# Editing a nanobody against a bacterial PilZ domain protein

The starting design is a nanobody that lies along a helix of its target, a bacterial PilZ domain-containing protein. Every structure and binding effect described here comes from a prediction model, not a lab experiment.

Target: MKKEKNSERRKAPRVLVKVNVQLWEDYKLEKKAKGYIKDICLEGMCVVTNIRFSLGTDLIFCLNLPEDLKINIYGKIIWEREDEEVFLYGVNFTELDFREKPKLYRFILVTILMNEKK

Starting nanobody: EVQLVESGGGQVETGGSLRLSCQASGSTSRISVMAWFRQRPGKEREFVATIVWESGSATYGSSVKGRFTISRDNAKSTVYLQMNSLKPEDTAVYYCYALSSRFQSWGQGTQVTVSS

Residues are numbered sequentially along each chain, without an antibody scheme. The binder's V33, F37, T50, Y97 and L99 surround target L109, while F37, R45 and W106 meet target L113. The CDR2 loop covers the helix near target P102, and CDR3 reaches toward the target's R10–P13 loop. Each variant is built from the best design so far, called the parent.

## T59→S and Y97→D

T59 in CDR2 rests against target P102 and R106, and Y97 in CDR3 against target L109. Do serine and aspartate here push predicted affinity up or down?

Far down, and the parent stays. The model cannot place the binder reliably. Burying a charge beside a leucine is a plausible cost, though neither edit is tested alone.

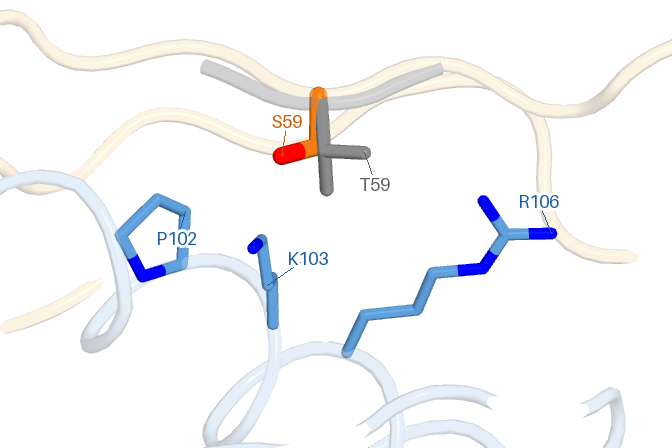
T59→S overlaid on the parent's pose near target P102, K103 and R106, with the old side chain gray, the new one orange and target residues blue. The close-ups each come from a single predicted structure, whose polar contacts are dashed; the text counts only contacts that most of the models share.

## R102→S

R102 in CDR3 only grazes target R10, K11 and A12. What does serine mean for binding?

Predicted binding is enhanced, and this variant becomes the parent. S102 grazes the same residues, while binder S57 gains contact with target F98. Removing a positive charge near two others might help in this parent, but the contacts offer no firm explanation.

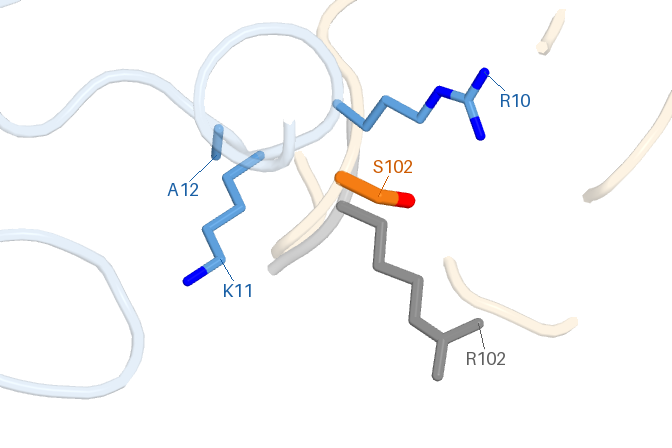
R102→S beside target R10, K11 and A12.

## A58→V, T59→Y, S100→L and S102→I

In CDR2, A58 brushes target P102, and T59 sits against P102 and R106. In CDR3, S100 skims target A12 and L42, and S102 skims R10–A12. Are four larger side chains good or bad for binding?

Very bad, the model predicts, so the edits are dropped. No dependable pose emerges. Added bulk may crowd both loops, but no single edit can be blamed.

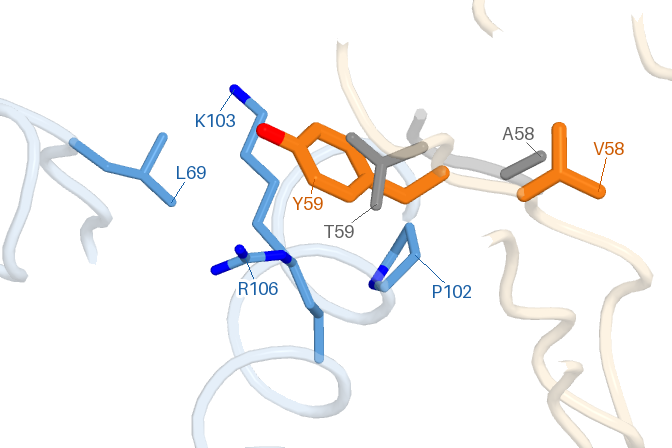
T59→Y and A58→V near target P102, K103 and R106.

## V33→P and Q104→R

V33 in CDR1 lies against target Y105 and L109, while Q104 in CDR3 just reaches target P13, I112 and E116. Would the nanobody bind better or worse with proline and arginine?

Better, by prediction, and both edits carry forward. P33 keeps valine's contacts and adds target L42. R104 leans on target P13 and forms a salt bridge with E116. Elsewhere, binder W106 gains a hydrogen bond to that glutamate, T50 settles against target R106 and L109, and S101 loses its hold on target E43. Both the charge pair and proline's compact fit could contribute.

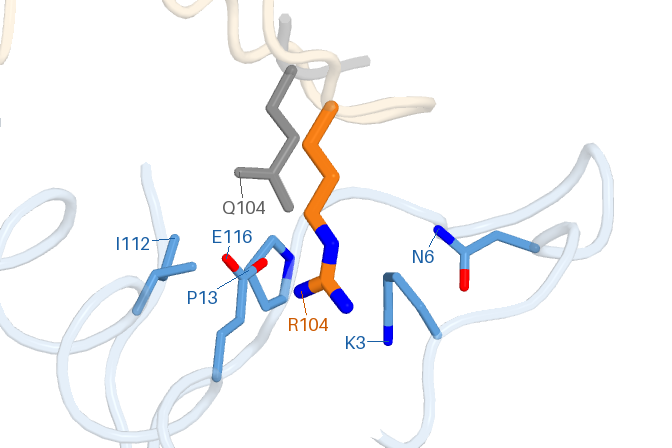
Q104→R near target P13, I112 and E116.

## F103→V

F103 in CDR3 makes only glancing contact with target K11 and A12. With valine there, would the complex be more or less stable?

Much less stable in the model, which finds no convincing pose, so F103 stays. Its sparse contacts don't explain this. The ring may support the shape of CDR3.

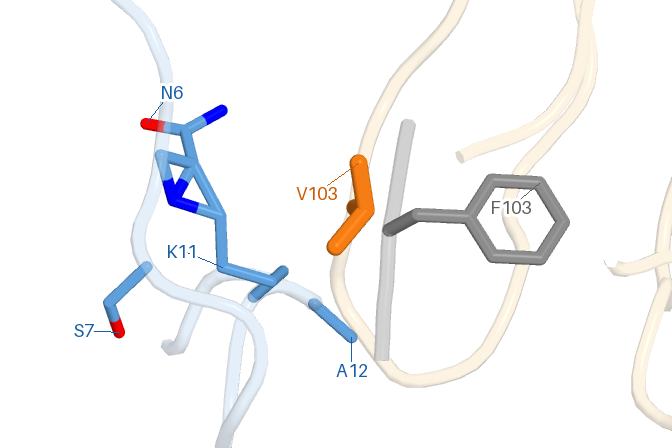
F103→V overlaid on the parent's pose near target K11 and A12.

## S102→G

Binder S102 lightly touches target K11 and A12. Compared with the parent, does a glycine version bind better?

No, predicted binding declines, and serine remains. G102 still skims the target's R10–A12 stretch. With so little change in contact, glycine's extra backbone flexibility is a possible cause.

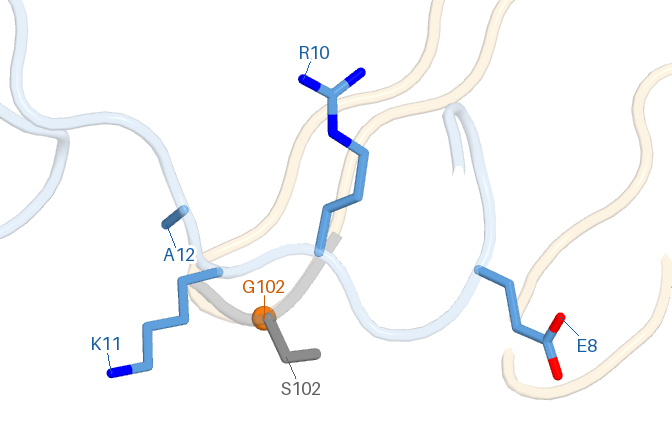
S102→G beside target R10, K11 and A12.

## P33→W

Binder P33 nestles against target L42, Y105 and L109. Does tryptophan move affinity up or down?

Sharply down, according to the prediction, and P33 is kept. The variant has no trustworthy pose. Although this patch is hydrophobic, it probably lacks room for a double ring.

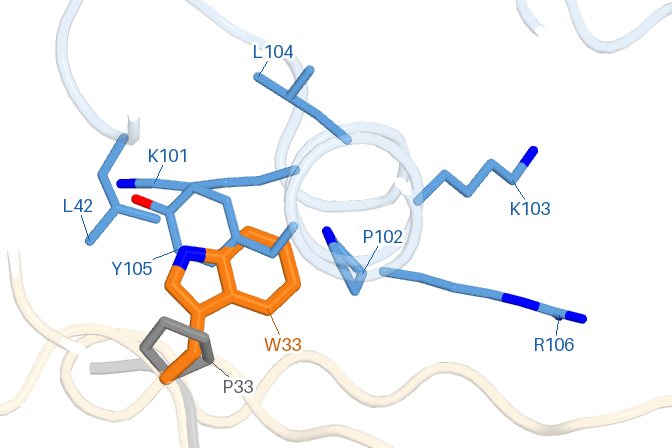
P33→W overlaid on the parent's pose near target L42, Y105 and R106.

## S102→R

Binder S102 sits at the fringe of target K11 and A12. What follows from restoring the original arginine?

Predicted binding is essentially unaltered, and the parent stays. R102 makes a backbone-to-backbone hydrogen bond with target K11. Serine's earlier advantage therefore seems to depend on the surrounding design, and simple charge repulsion cannot be the whole story.

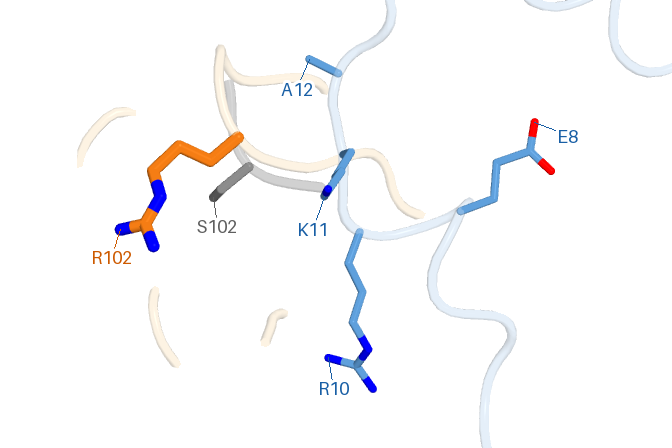
S102→R beside target R10, K11 and A12.

## S57→G

S57 in CDR2 contacts target F98 and P102 and hydrogen-bonds to the F98 backbone. Is glycine good or bad for binding?

Neither, as modelled, so the edit is not adopted. G57 loses the hydrogen bond and only brushes both residues. That bond may be worth little, perhaps because water can replace it.

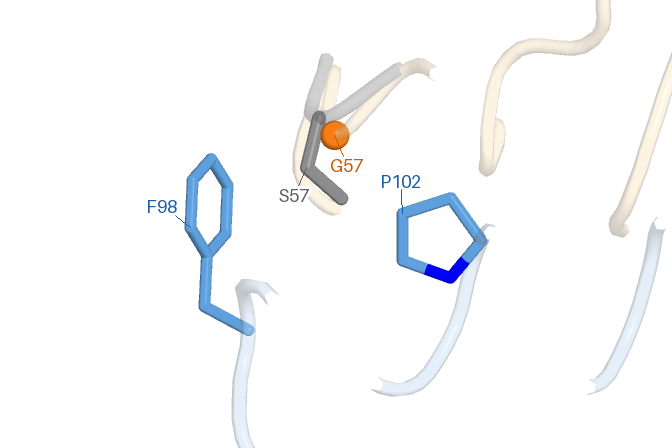
S57→G beside target F98 and P102.

## S101→G

S101 in CDR3 has faint contacts with target K11, A12, L42 and E43. Would binding be better or worse with glycine?

Worse, the model suggests, and serine stays. G101 skims target R10–P13, while three contacts vanish elsewhere: binder P33 with target L42, T50 with target L109, and the W106 hydrogen bond to target E116. A looser CDR3 may unsettle the wider interface.

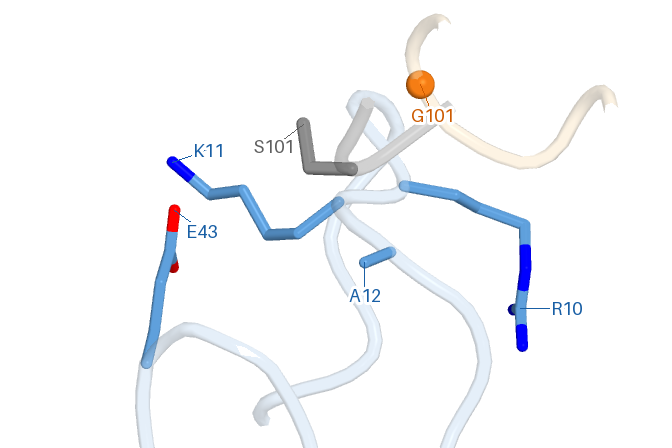
S101→G near target R10, K11, A12 and E43.

## P33→Y, A35→I, L99→W and S101→L

In CDR1, P33 meets target L42, Y105 and L109, and A35 just reaches L109. In CDR3, L99 fits among target A12, L42, L109 and I112, while S101 brushes K11, A12, L42 and E43. Would enlarging all four make the complex more or less stable?

Far less stable, by prediction, and none is kept. The model settles on no clear pose. As with tryptophan at 33, overfilling the hydrophobic centre is a likely reason.

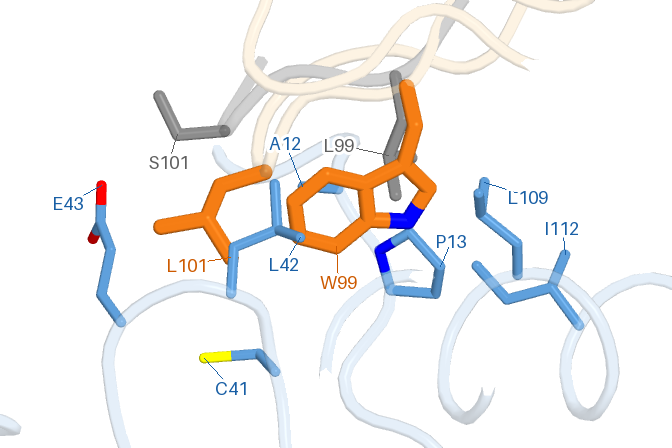
L99→W and S101→L overlaid on the parent's pose near target A12, L42, L109 and I112.

## T50→I, S57→W, L99→Y and R104→W

In CDR2, T50 touches target R106 and L109, and S57 holds target F98 and P102. L99 contacts target A12, L42, L109 and I112, while R104 meets target P13 and pairs with E116. Does this version improve on the parent?

No, predicted binding declines steeply, and the parent stands. The pose shifts and new contacts form, including W57 against target R99 and a hydrogen bond from Y99 to target E43. However, binder positions 33, 50 and 99 all leave target L109, W106 leaves target L113, and both bonds to target E116 disappear. The new contacts apparently cannot replace that grip on the helix.

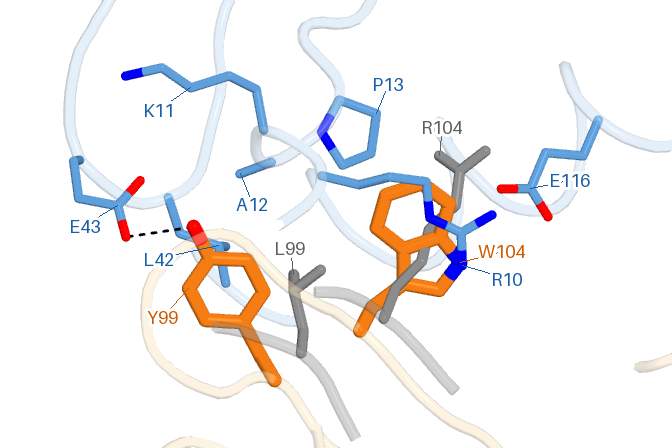
R104→W and L99→Y near target P13, L42, E43 and E116.

## S32→A, M34→I, S55→D and S57→G

In CDR1, S32 grazes target L42 and Y105, and M34 has no consistent contact. In CDR2, S55 brushes target F98, while S57 hydrogen-bonds to it and also touches P102. Do these edits send affinity up or down?

Up, in the prediction, and all four join the parent. A32 sits against target Y105, I34 still lacks a steady partner, and G57 gives up the hydrogen bond. D55 rests on target F98 and forms a salt bridge with target K101, which binder E54 now also engages. P33 loses target L42, and T50 loses target R106.

Two acids around one lysine are an appealing explanation, though the credit cannot be assigned. S57→G alone made little difference, which points toward the other edits or the combination.

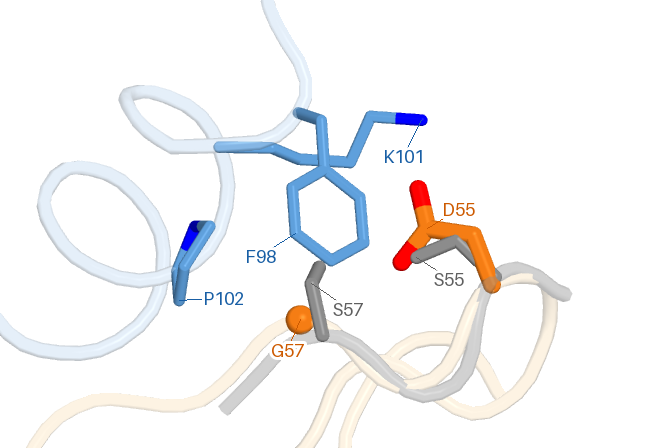
S57→G and S55→D beside target F98, K101 and P102.

## D55→M, G57→F, A58→W and R104→K

D55 contacts target F98 and pairs with K101, while G57 skims target F98 and P102, and A58 skims P102. R104 lies on target P13 and I112 and pairs with E116, despite the nearby positive R10. What do these edits do to binding?

Predicted binding is greatly reduced, and the variant is set aside. It has no reliable pose. Lysine preserves the charge at 104, so suspicion falls more on the lost acid and added bulk in CDR2, though nothing isolates them.

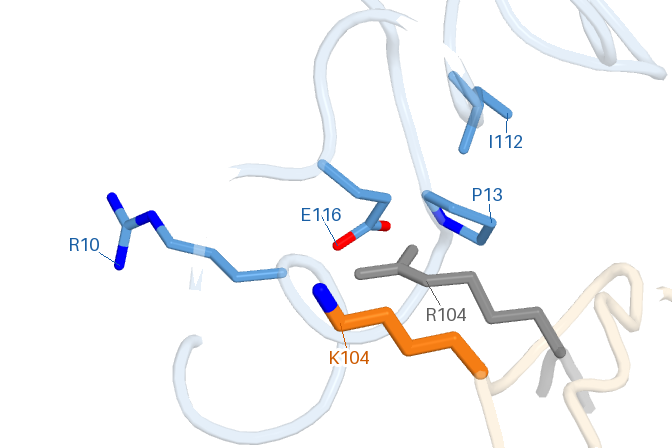
R104→K near target R10, P13, I112 and E116.

## D55→S, G57→S, S102→R and R104→Q

D55 and R104 form salt bridges with target K101 and E116, respectively. G57 lightly touches target F98 and P102, and S102 grazes target R10. Is restoring all four starting residues good or bad?

Bad for predicted binding, so the parent is retained. S57 regains its hydrogen bond to target F98, S101 its bond to target E43, and P33 its contact with target L42. R102 only skims the target loop, while S55 and Q104 make no salt bridges. Those two charge pairs probably outweigh the recovered contacts.

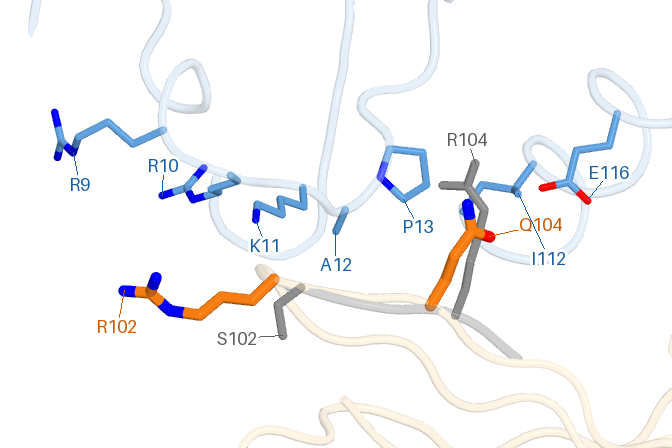
R104→Q and S102→R near target R10–P13, I112 and E116.

## V52→Y, L99→S, S100→P and S101→V

V52 in CDR2 fits against target K101, P102 and Y105, and L99 against target L42, L109 and I112. S100 brushes target A12, P13 and L42, while S101 shares a backbone hydrogen bond with A12. Would this variant bind better or worse?

Far worse, the model predicts, and it is discarded. Without a credible pose, the cause is uncertain. Serine removes central hydrophobic surface, proline may bend CDR3, and tyrosine may crowd the helix.

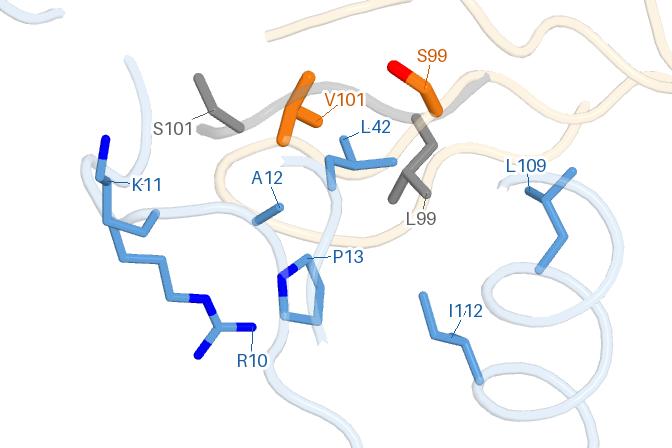
S101→V and L99→S overlaid on the parent's pose near target A12, L42, L109 and I112.

## The final design and what the target wants

The best design carries S32→A, V33→P, M34→I, S55→D, S57→G, R102→S and Q104→R. It is predicted to bind far better than the start, with a confidently modelled interface.

Final nanobody: EVQLVESGGGQVETGGSLRLSCQASGSTSRIAPIAWFRQRPGKEREFVATIVWEDGGATYGSSVKGRFTISRDNAKSTVYLQMNSLKPEDTAVYYCYALSSSFRSWGQGTQVTVSS

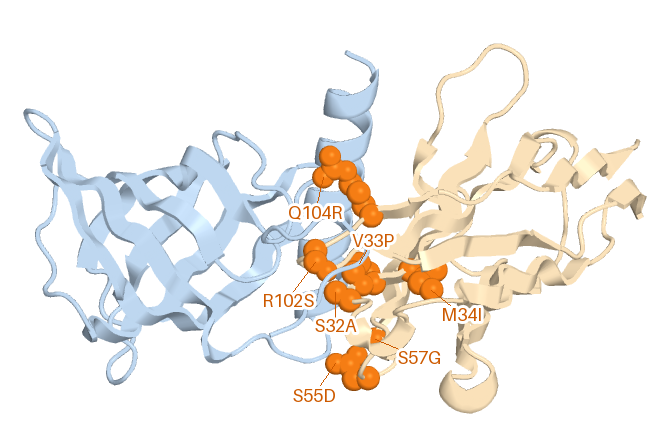
The final complex, with the target pale blue, the binder pale orange and side chains that differ from the start shown as orange spheres.

The predictions favor a snug, largely hydrophobic grip on the target helix. Binder P33, F37, T50, Y97 and L99 enclose target L109, and F37, R45 and W106 cover target L113. Compact residues at binder positions 32, 33 and 52 meet target Y105, and every variant replacing the binder's L99 fares much worse, though always alongside other edits.

At the ends of the helix, the favored designs offer complementary charges: E54 and D55 for target K101, R104 for target E116, and E44 for target K117. In CDR3, the predictions prefer serine over glycine at 101 and 102, and phenylalanine over valine at 103, even where direct contact is slight. They argue against large aromatics at 33, several bulky additions at once, and trading central contacts for new ones at the rim.